# Mutating a helical minibinder against the anti-sigma F factor antagonist

A glycine lies in the middle of this site on the anti-sigma F factor antagonist from Clostridia, leaving a bare patch of helix flanked by leucines, with serines and arginines nearby. The binder is a 78-residue miniprotein.

Target sequence: MLLNTVTMDGSLVVKVKGELDLLTAETFRNLVERELNRGRAQNLILDMEHVSFIDSSGLGVILGRYRRIREQGGTMAIVGVKPHVKRILELAGIMGIIKIYEETDQALADVN

Starting binder: SKTLEEIKEIAVRLMVRAILADLRGESFEELLRESAEYLVEAGVTEEEFELVKKVYDFDEGEDEEYFRELRKVWRRLR

Modelled complex:
């Protein structure tokens, strides 16, 4: 799993490459928490364009970040999910909680 | 018995239900009943209930009141 972050217009953009699963979920959680703790971003945009696999560990850490963002009054969005990942998010009920966009610019415009 | 992935899936379902209840303004009693009914439907054992709690607490932080009351309602229904 590779993680890249950038803060843009008060939003933390996190790009994930590879798997969000049992082996990677804690690393993802710790990095995102560290970046949010810097206090530079109100919102979180999770770019999943290059996510190949997600399991319940990955879903759990996504929901934990949602709660953290909501607690600080911000908005969380997901960008660029592949069809098989989108189906997993849908079956888990995440689509009723977190809005999904095709591209980062769409998410940036809507969360602000 | 359930695999680790199945335990984590159950914990995720509880997390989603708690978030939706909050967004919808559902009562704490309704959240507990719906969560307990799901755990019964999923065939959760006493040991598995405690594993689900551990997974939930790791991701969401501890919610002792929720799990204390959920345990009571779940035990009555099963």
């Amino acid at each position: 799993m590779l993680l890249n972050t950038v803060t843009m217009d008060g939003s933390l953009v996190v790009k994930v490459k590879g798997e969000l699963d049992l082996l990677t979920a804690e690393t993802f959680r710790n990095l995102v928490e560290r970046e949010l703790n810097r206090g530079r971003a109100q919102n979180l945009i999770l770019d999943m364009e290059h996510v190949s696999f997600i399991d319940s560990s990955g879903l759990g850490v996504i929901l934990g970040r949602y709660r953290r963002i909501r607690e600080q009054g911000g908005t969380m969005a997901i960008v660029g999910v592949k069809p098989h990942v989108k189906r997993i998010l849908e079956l888990a009920g995440i689509m009723g909680i977190i809005k999904i966009y095709e591209e980062t610019d769409q998410a940036l415009a809507d969360v602000n | 018995s359930k695999t680790l992935e199945e335990i984590k899936e159950i914990a995720v379902r509880l997390m989603v239900r708690a978030i939706l209840a909050d967004l919808r303004g559902e009562s704490f009693e309704e959240l507990l009943r719906e969560s307990a009914e799901y755990l019964v439907e999923a065939g959760v054992t006493e040991e598995e209930f405690e594993l689900v709690k551990k997974v939930y607490d790791f991701d969401e932080g501890e919610d002792e009141e929720y799990f204390r009351e959920l345990r009571k309602v779940w035990r009555r229904l099963r």

Binder helix 1 runs from target L22, past S56, S57, L59 and L63, to Y66, R70 and I97. Binder helix 3 meets target E26, G60 and R67.

All structures here, and all gains, losses and ties, are computed estimates rather than measurements. Each mutant is compared with the parent sequence, meaning the best design so far. Mutations are always in the binder, and target residues are marked as such.

## M15->H

M15 packs against target L63. The mutant comes out about level in the prediction and is not kept. H15 still reaches target L63 and also packs and hydrogen bonds with target R67, while binder E60 loses its hold on that arginine. The gain and loss may cancel.

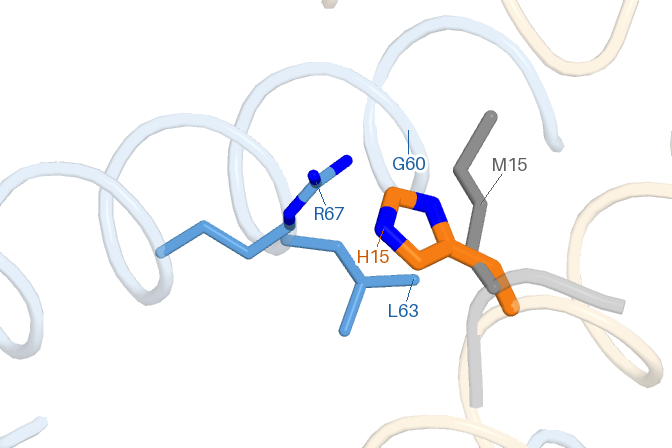
M15->H beside target G60, L63 and R67, with the old side chain gray, the new one orange and target residues blue. These views use one predicted model apiece and draw its polar contacts as dashes; the text follows the consensus of the predictions, so the two can differ.

## L23->V

L23, on helix 1, only grazes target Y66 and R70. Here the prediction puts the mutant ahead, so it becomes the parent sequence. V23 is just as peripheral. Elsewhere, binder F58 replaces D59 against target G60, and the salt bridge from E60 to target R67 goes. None of this clearly explains the gain.

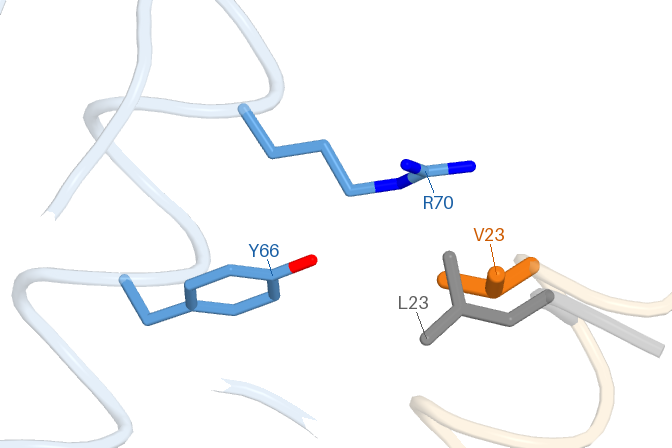
L23->V near target Y66 and R70.

## V12->Q + R13->M

V12 rests on target S56 and L59, and R13 hydrogen bonds to the backbone of target L91. This pair comes out far behind, with no reliable binding mode predicted. A longer polar side chain may fit poorly at 12, and methionine cannot replace the hydrogen bond at 13. Either could be responsible.

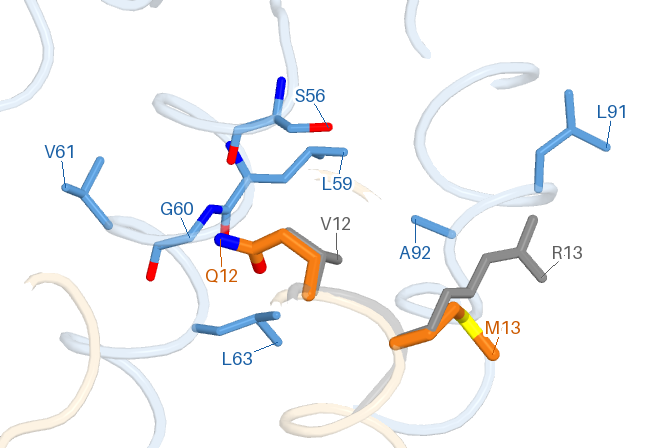
V12->Q + R13->M laid onto the earlier pose, near target S56, L59, L91 and A92.

## Y56->R

Y56, on helix 3, hydrogen bonds to target R67. The prediction leaves the mutant far behind, and the model cannot place it with confidence. Putting a positive charge next to a target arginine is a plausible cause, though losing the ring could also disturb the binder's own packing.

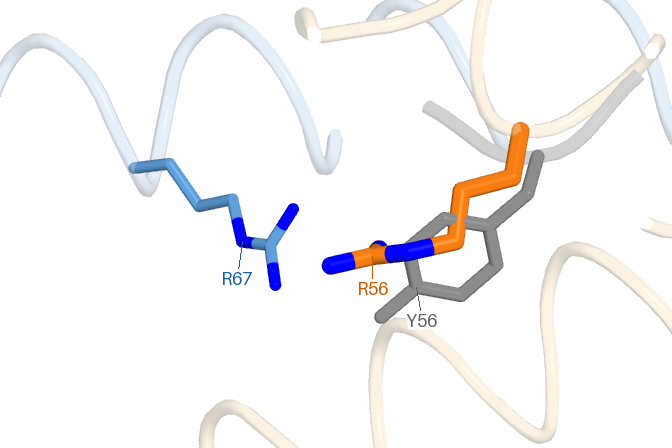
Y56->R laid onto the earlier pose, beside target R67.

## V12->I + L20->I

V12 packs on target S56 and L59, and L20 on target I97. The mutant lands far behind in the prediction. I12 keeps target L59 but loses S56, while I20 still meets target I97. Both mutations are conservative, which suggests that exact shape matters somewhere on this face of helix 1, without showing where.

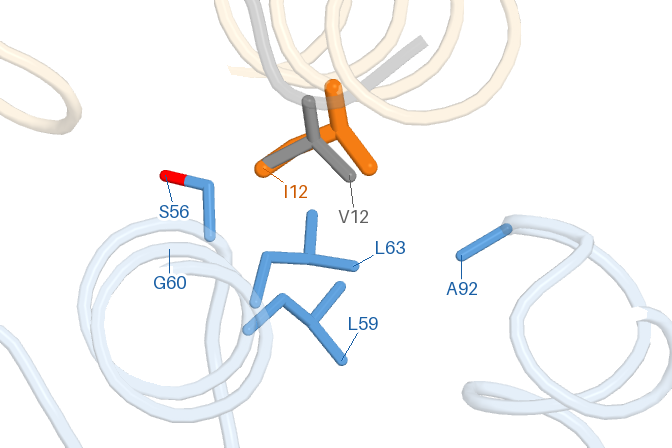
V12->I among target S56, L59, G60, L63 and A92.

## R13->Q + E60->M

R13 bonds to the backbone of target L91, and in the current parent E60 forms a salt bridge with target R65. Together the mutations come out far ahead in the prediction, and both are carried forward.

Q13 hydrogen bonds to the backbone of target A92, and M60 packs on target R67. Binder M15 now reaches target G60, and F58 moves onto target E26 and R29. Arginine has a long hydrocarbon stem that methionine can lie against, and glutamine can donate a hydrogen bond without bringing a charge. Both may contribute.

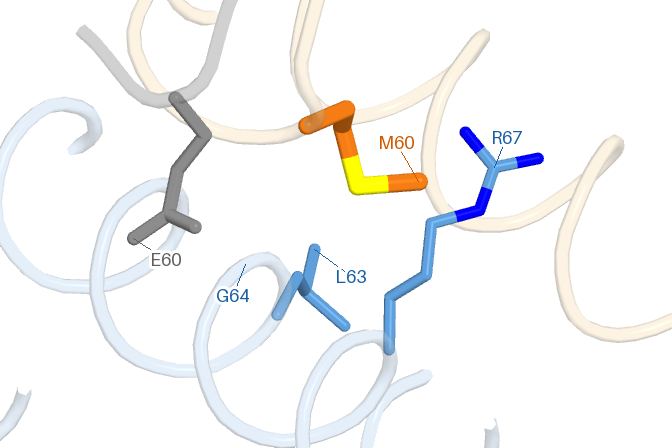
E60->M with the old binder laid onto the new pose, near target L63, G64 and R67.

## V12->S + M15->L

V12 sits on target S56 and L59, while M15 spans target G60 and L63. In the prediction this mutant falls far behind, and no dependable complex emerges. Serine removes nonpolar surface and leucine trades reach for a branch, so either could spoil the packing at the centre of the site.

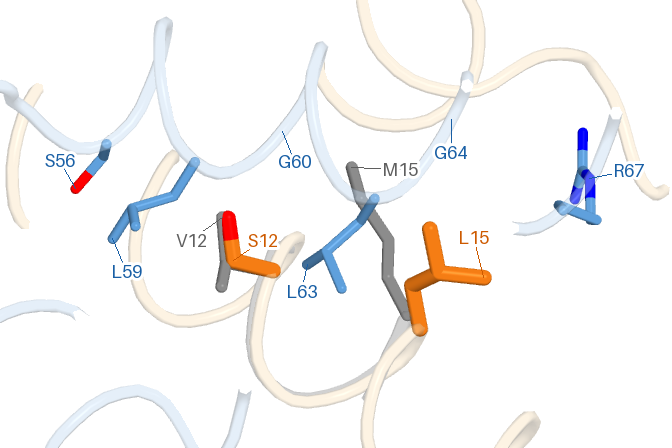
V12->S + M15->L near target S56, L59, G60 and L63.

## E5->S + F58->D

E5 hydrogen bonds to the side chain and backbone of target S56, close to the like charge of target D55. F58 packs on target E26 and R29. The result is roughly a tie in the prediction, and the parent sequence stays.

Both new residues hardly reach the target, but binder D59 gains salt bridges to target R29 and R65. Those bridges, and relief from the repulsion near target D55, may offset the lost contacts.

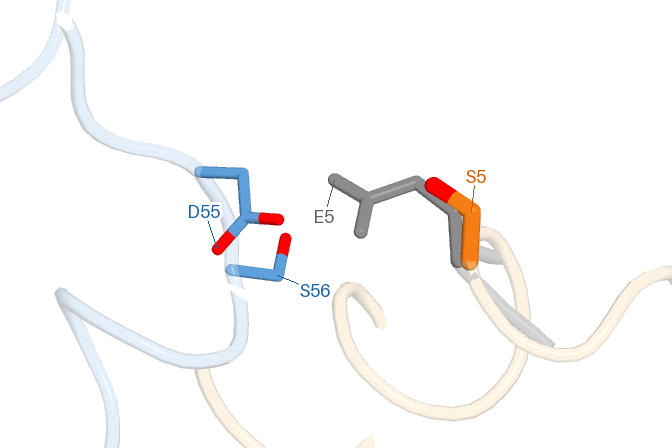
E5->S beside target D55 and S56.

## M15->V + D59->N

M15 covers target G60 and L63, and D59 packs on target G60 and V61. The pair comes out far behind in the prediction. V15 touches only target L63, and N59 only target G60. Valine may be too short to cover the glycine, but D59->N also removes a charge near the target's arginines, so the cause is unresolved.

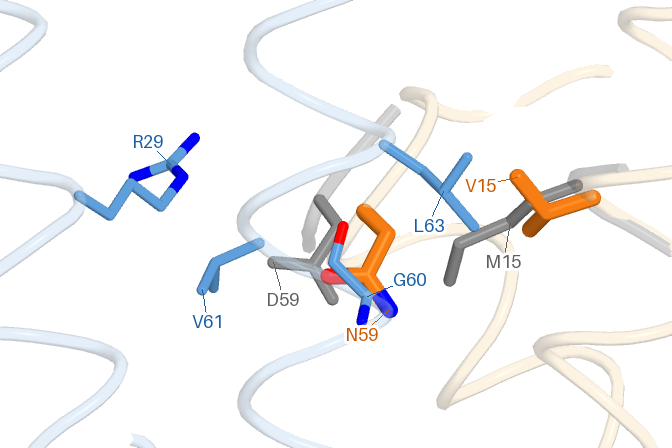
M15->V + D59->N near target R29, G60, V61 and L63.

## M15->L

M15, which lies across target G60 and L63, now changes alone. The prediction places this mutant far behind. L15 packs on target L63 and R67 instead, and binder V16 and I19 both lose target L63.

This mutation is therefore enough to account for the setback with V12->S + M15->L, leaving serine's effect unknown. Since histidine was tolerated in an earlier parent, shape probably matters more than hydrophobicity, with leucine's branched aliphatic end unsettling its neighbours.

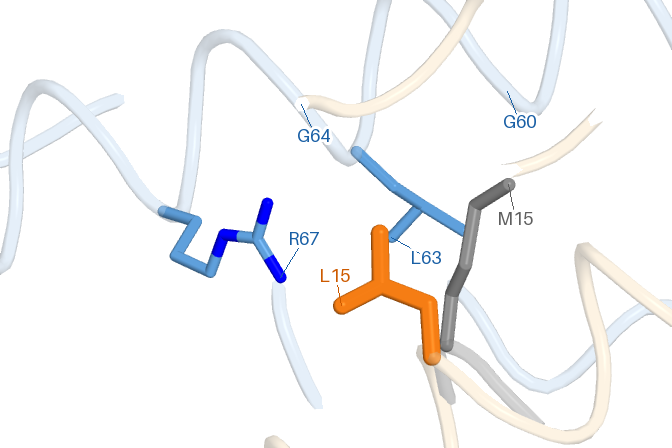
M15->L among target G60, L63, G64 and R67.

## M60->A

M60 packs along target R67. With alanine, the design comes out behind in the prediction. A60 still touches the arginine, but a methyl group presumably covers much less of it. This supports a real contribution from M60, although it does not tell us what Q13 adds.

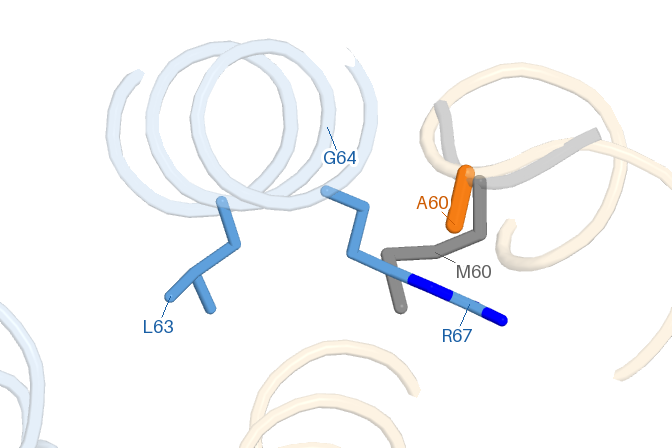
M60->A near target L63, G64 and R67.

## E9->A + F58->W

E9 only brushes target S56, and F58 lies on target E26 and R29. This mutant comes out ahead in the prediction and becomes the parent sequence.

A9 remains marginal. W58 keeps both packing partners and adds a backbone hydrogen bond with target R29. The larger ring may cover those long side chains better, while alanine favors helix formation and removes a charge. The credit cannot be divided between them.

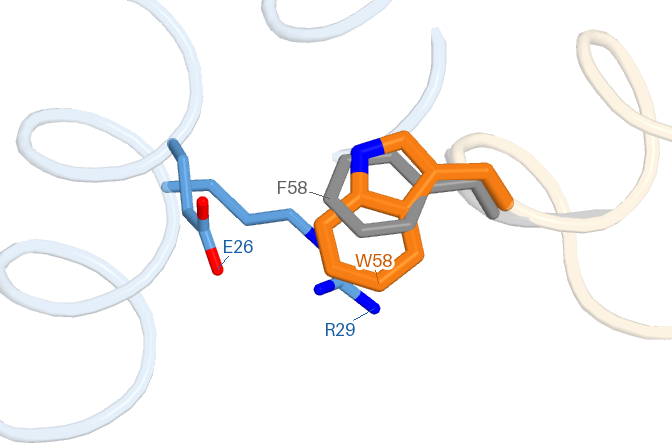
E9->A + F58->W, showing position 58 against target E26 and R29.

## Y56->H + M60->V

Y56 by now makes only a glancing contact with target R67, while M60 packs on it. The prediction has the mutant behind. H56 makes no lasting target contact, and V60 stays on the arginine. A shorter residue at 60 could cost packing, as alanine seems to, but the loss of tyrosine may also matter.

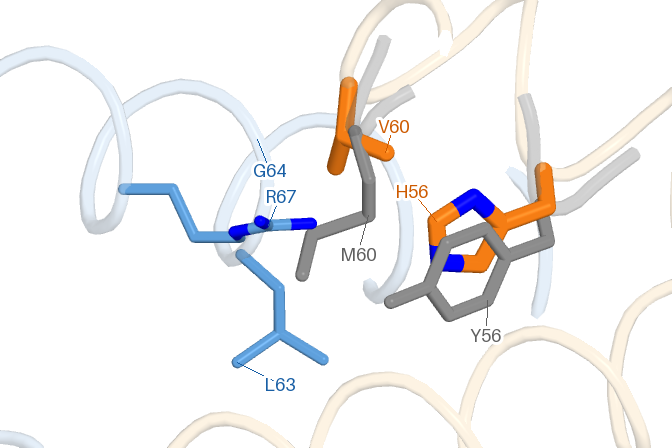
Y56->H + M60->V near target L63, G64 and R67.

## D59->F + M60->P

D59 touches target G60, and M60 touches target R67. These mutations come out far behind in the prediction. F59 reaches target S57 and G60, and P60 still meets target R67, but binder L4 and K8 lose their packing on target L22 and S57. The ring may crowd K8, and proline may distort the end of helix 3.

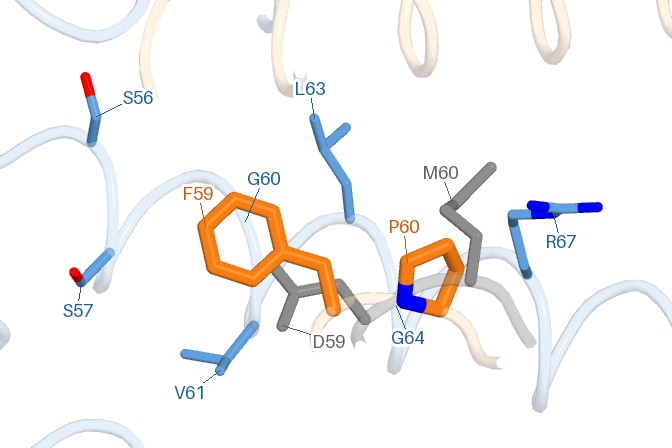
D59->F + M60->P near target S56, S57, G60 and R67.

## E5->Y

E5 hydrogen bonds to target S56 despite the nearby target D55. Tyrosine puts the design behind in the prediction. Y5 scarcely touches target S56 and makes neither bond, so those bonds seem to be worth more than the repulsion costs.

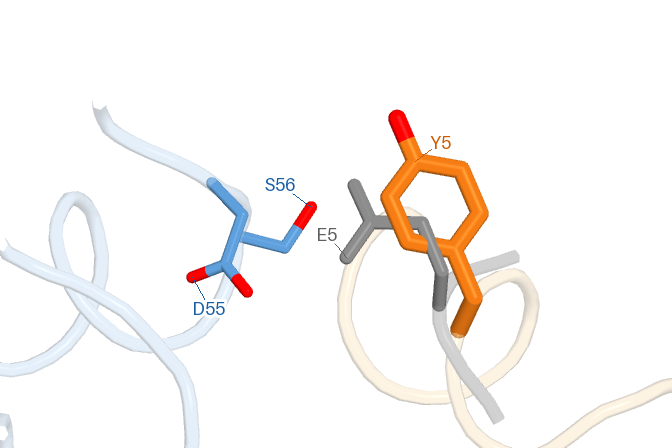
E5->Y beside target D55 and S56.

## E5->N

The same E5, bonded to target S56, becomes a shorter, neutral residue. This mutant also comes out behind in the prediction. N5 is probably too short to make the bonds, and binder L4 slips off target L22. The earlier tie with serine may have depended on compensation from the accompanying F58->D.

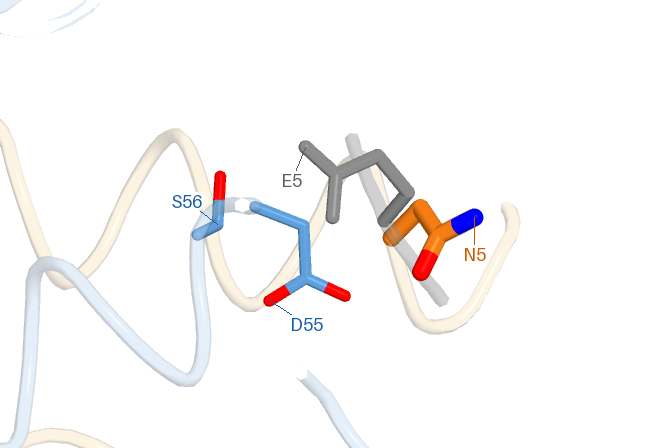
E5->N beside target D55 and S56.

## V23->D

V23 sits at the fringe, just within reach of target Y66 and R70. The mutant comes out about even in the prediction and is not kept. D23 hydrogen bonds to target Y66, but binder D22 loses its salt bridge to target R70. One polar contact appears to replace another.

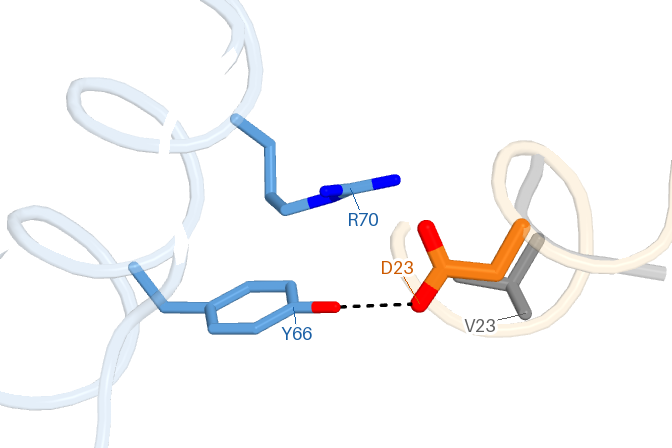
V23->D near target Y66 and R70.

## K8->F + I19->R

K8 packs and hydrogen bonds with target S57, and I19 sits among target L63, Y66 and I97. In the prediction the pair ends up far behind.

F8 spreads over target L22, S56 and S57 but makes no hydrogen bond. R19 keeps target Y66 and I97 while losing L63, and binder M15 leaves target G60. A charge in this nonpolar cluster, near target R67 and R70, is a likely liability, though the lost lysine bond may also count.

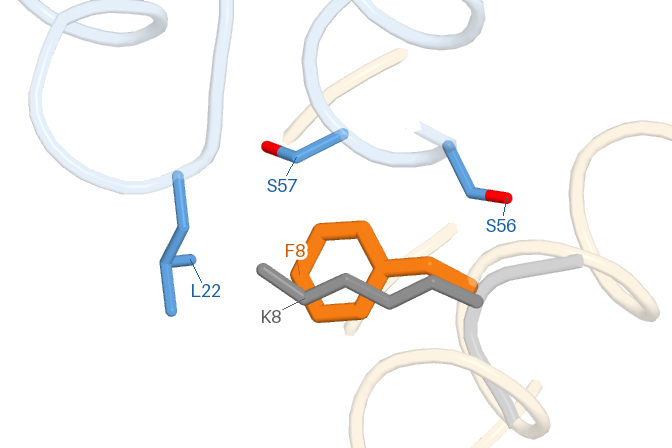
K8->F beside target L22, S56 and S57.

## L20->I + D59->Y

L20 packs on target I97, and D59 on target G60. The mutant comes out far behind in the prediction. I20 keeps its partner, while Y59 packs on target S57, G60 and V61 and hydrogen bonds to S57. Meanwhile, binder L4, K8 and M15 each lose packing.

As with F59, a ring here seems to gain contacts at the expense of helix 1. However, L20->I also appears in an earlier large setback and cannot be cleared.

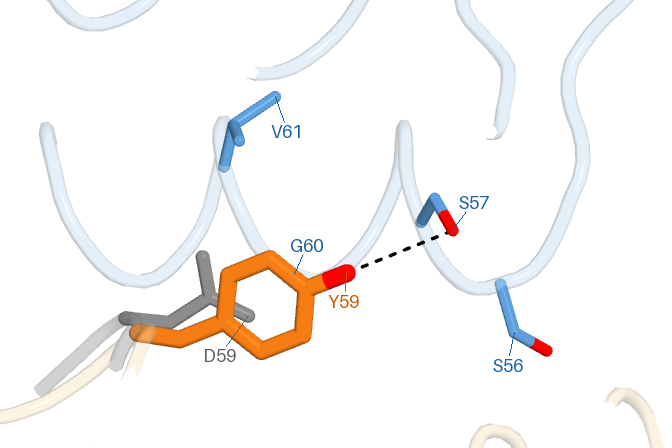
D59->Y near target S56, S57, G60 and V61.

## The resulting design

The best design overall carries E9->A + R13->Q + L23->V + F58->W + E60->M. It comes out far ahead of the start in the prediction, with a confidently modelled interface.

Final binder: SKTLEEIKAIAVQLMVRAILADVRGESFEELLRESAEYLVEAGVTEEEFELVKKVYDWDMGEDEEYFRELRKVWRRLR

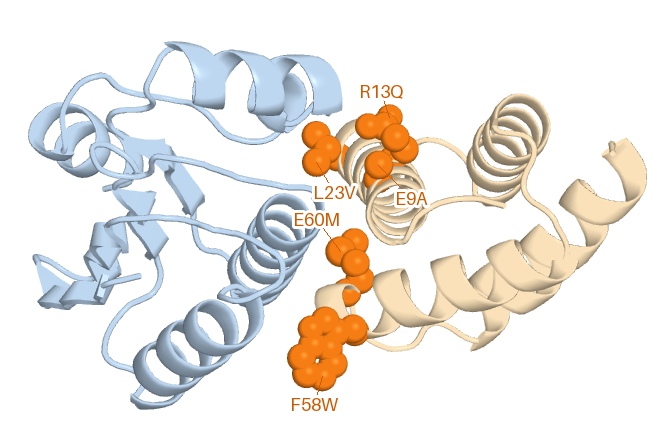
The final complex, with the target pale blue, the binder pale orange and side chains that differ from the start as orange spheres.

## What this target wants from a binder

The predictions favor a closely fitted nonpolar stripe on helix 1: V12 on target S56 and L59, M15 over target G60 and L63, and V16, I19 and L20 around target I97. Even conservative swaps are risky here, most clearly leucine at 15, although histidine ties at that position in the starting design.

Around the stripe, they favor polar side chains that reach specific partners: E5 to target S56, K8 to target S57, Q13 to the backbone of target A92, and D22 to target R70. Position 23 accepts valine or aspartate, both shorter than the original leucine.

On helix 3, the favored arrangement is a large aromatic at 58 against target E26 and R29, a small aspartate at 59, and a long nonpolar residue at 60 along target R67. The predictions argue against arginine at 56, alanine at 60, and tyrosine or asparagine at 5. Rings at 8 or 59, arginine at 19, proline at 60 and replacements for V12 or L20 also look unfavorable, though that evidence comes only from paired mutations.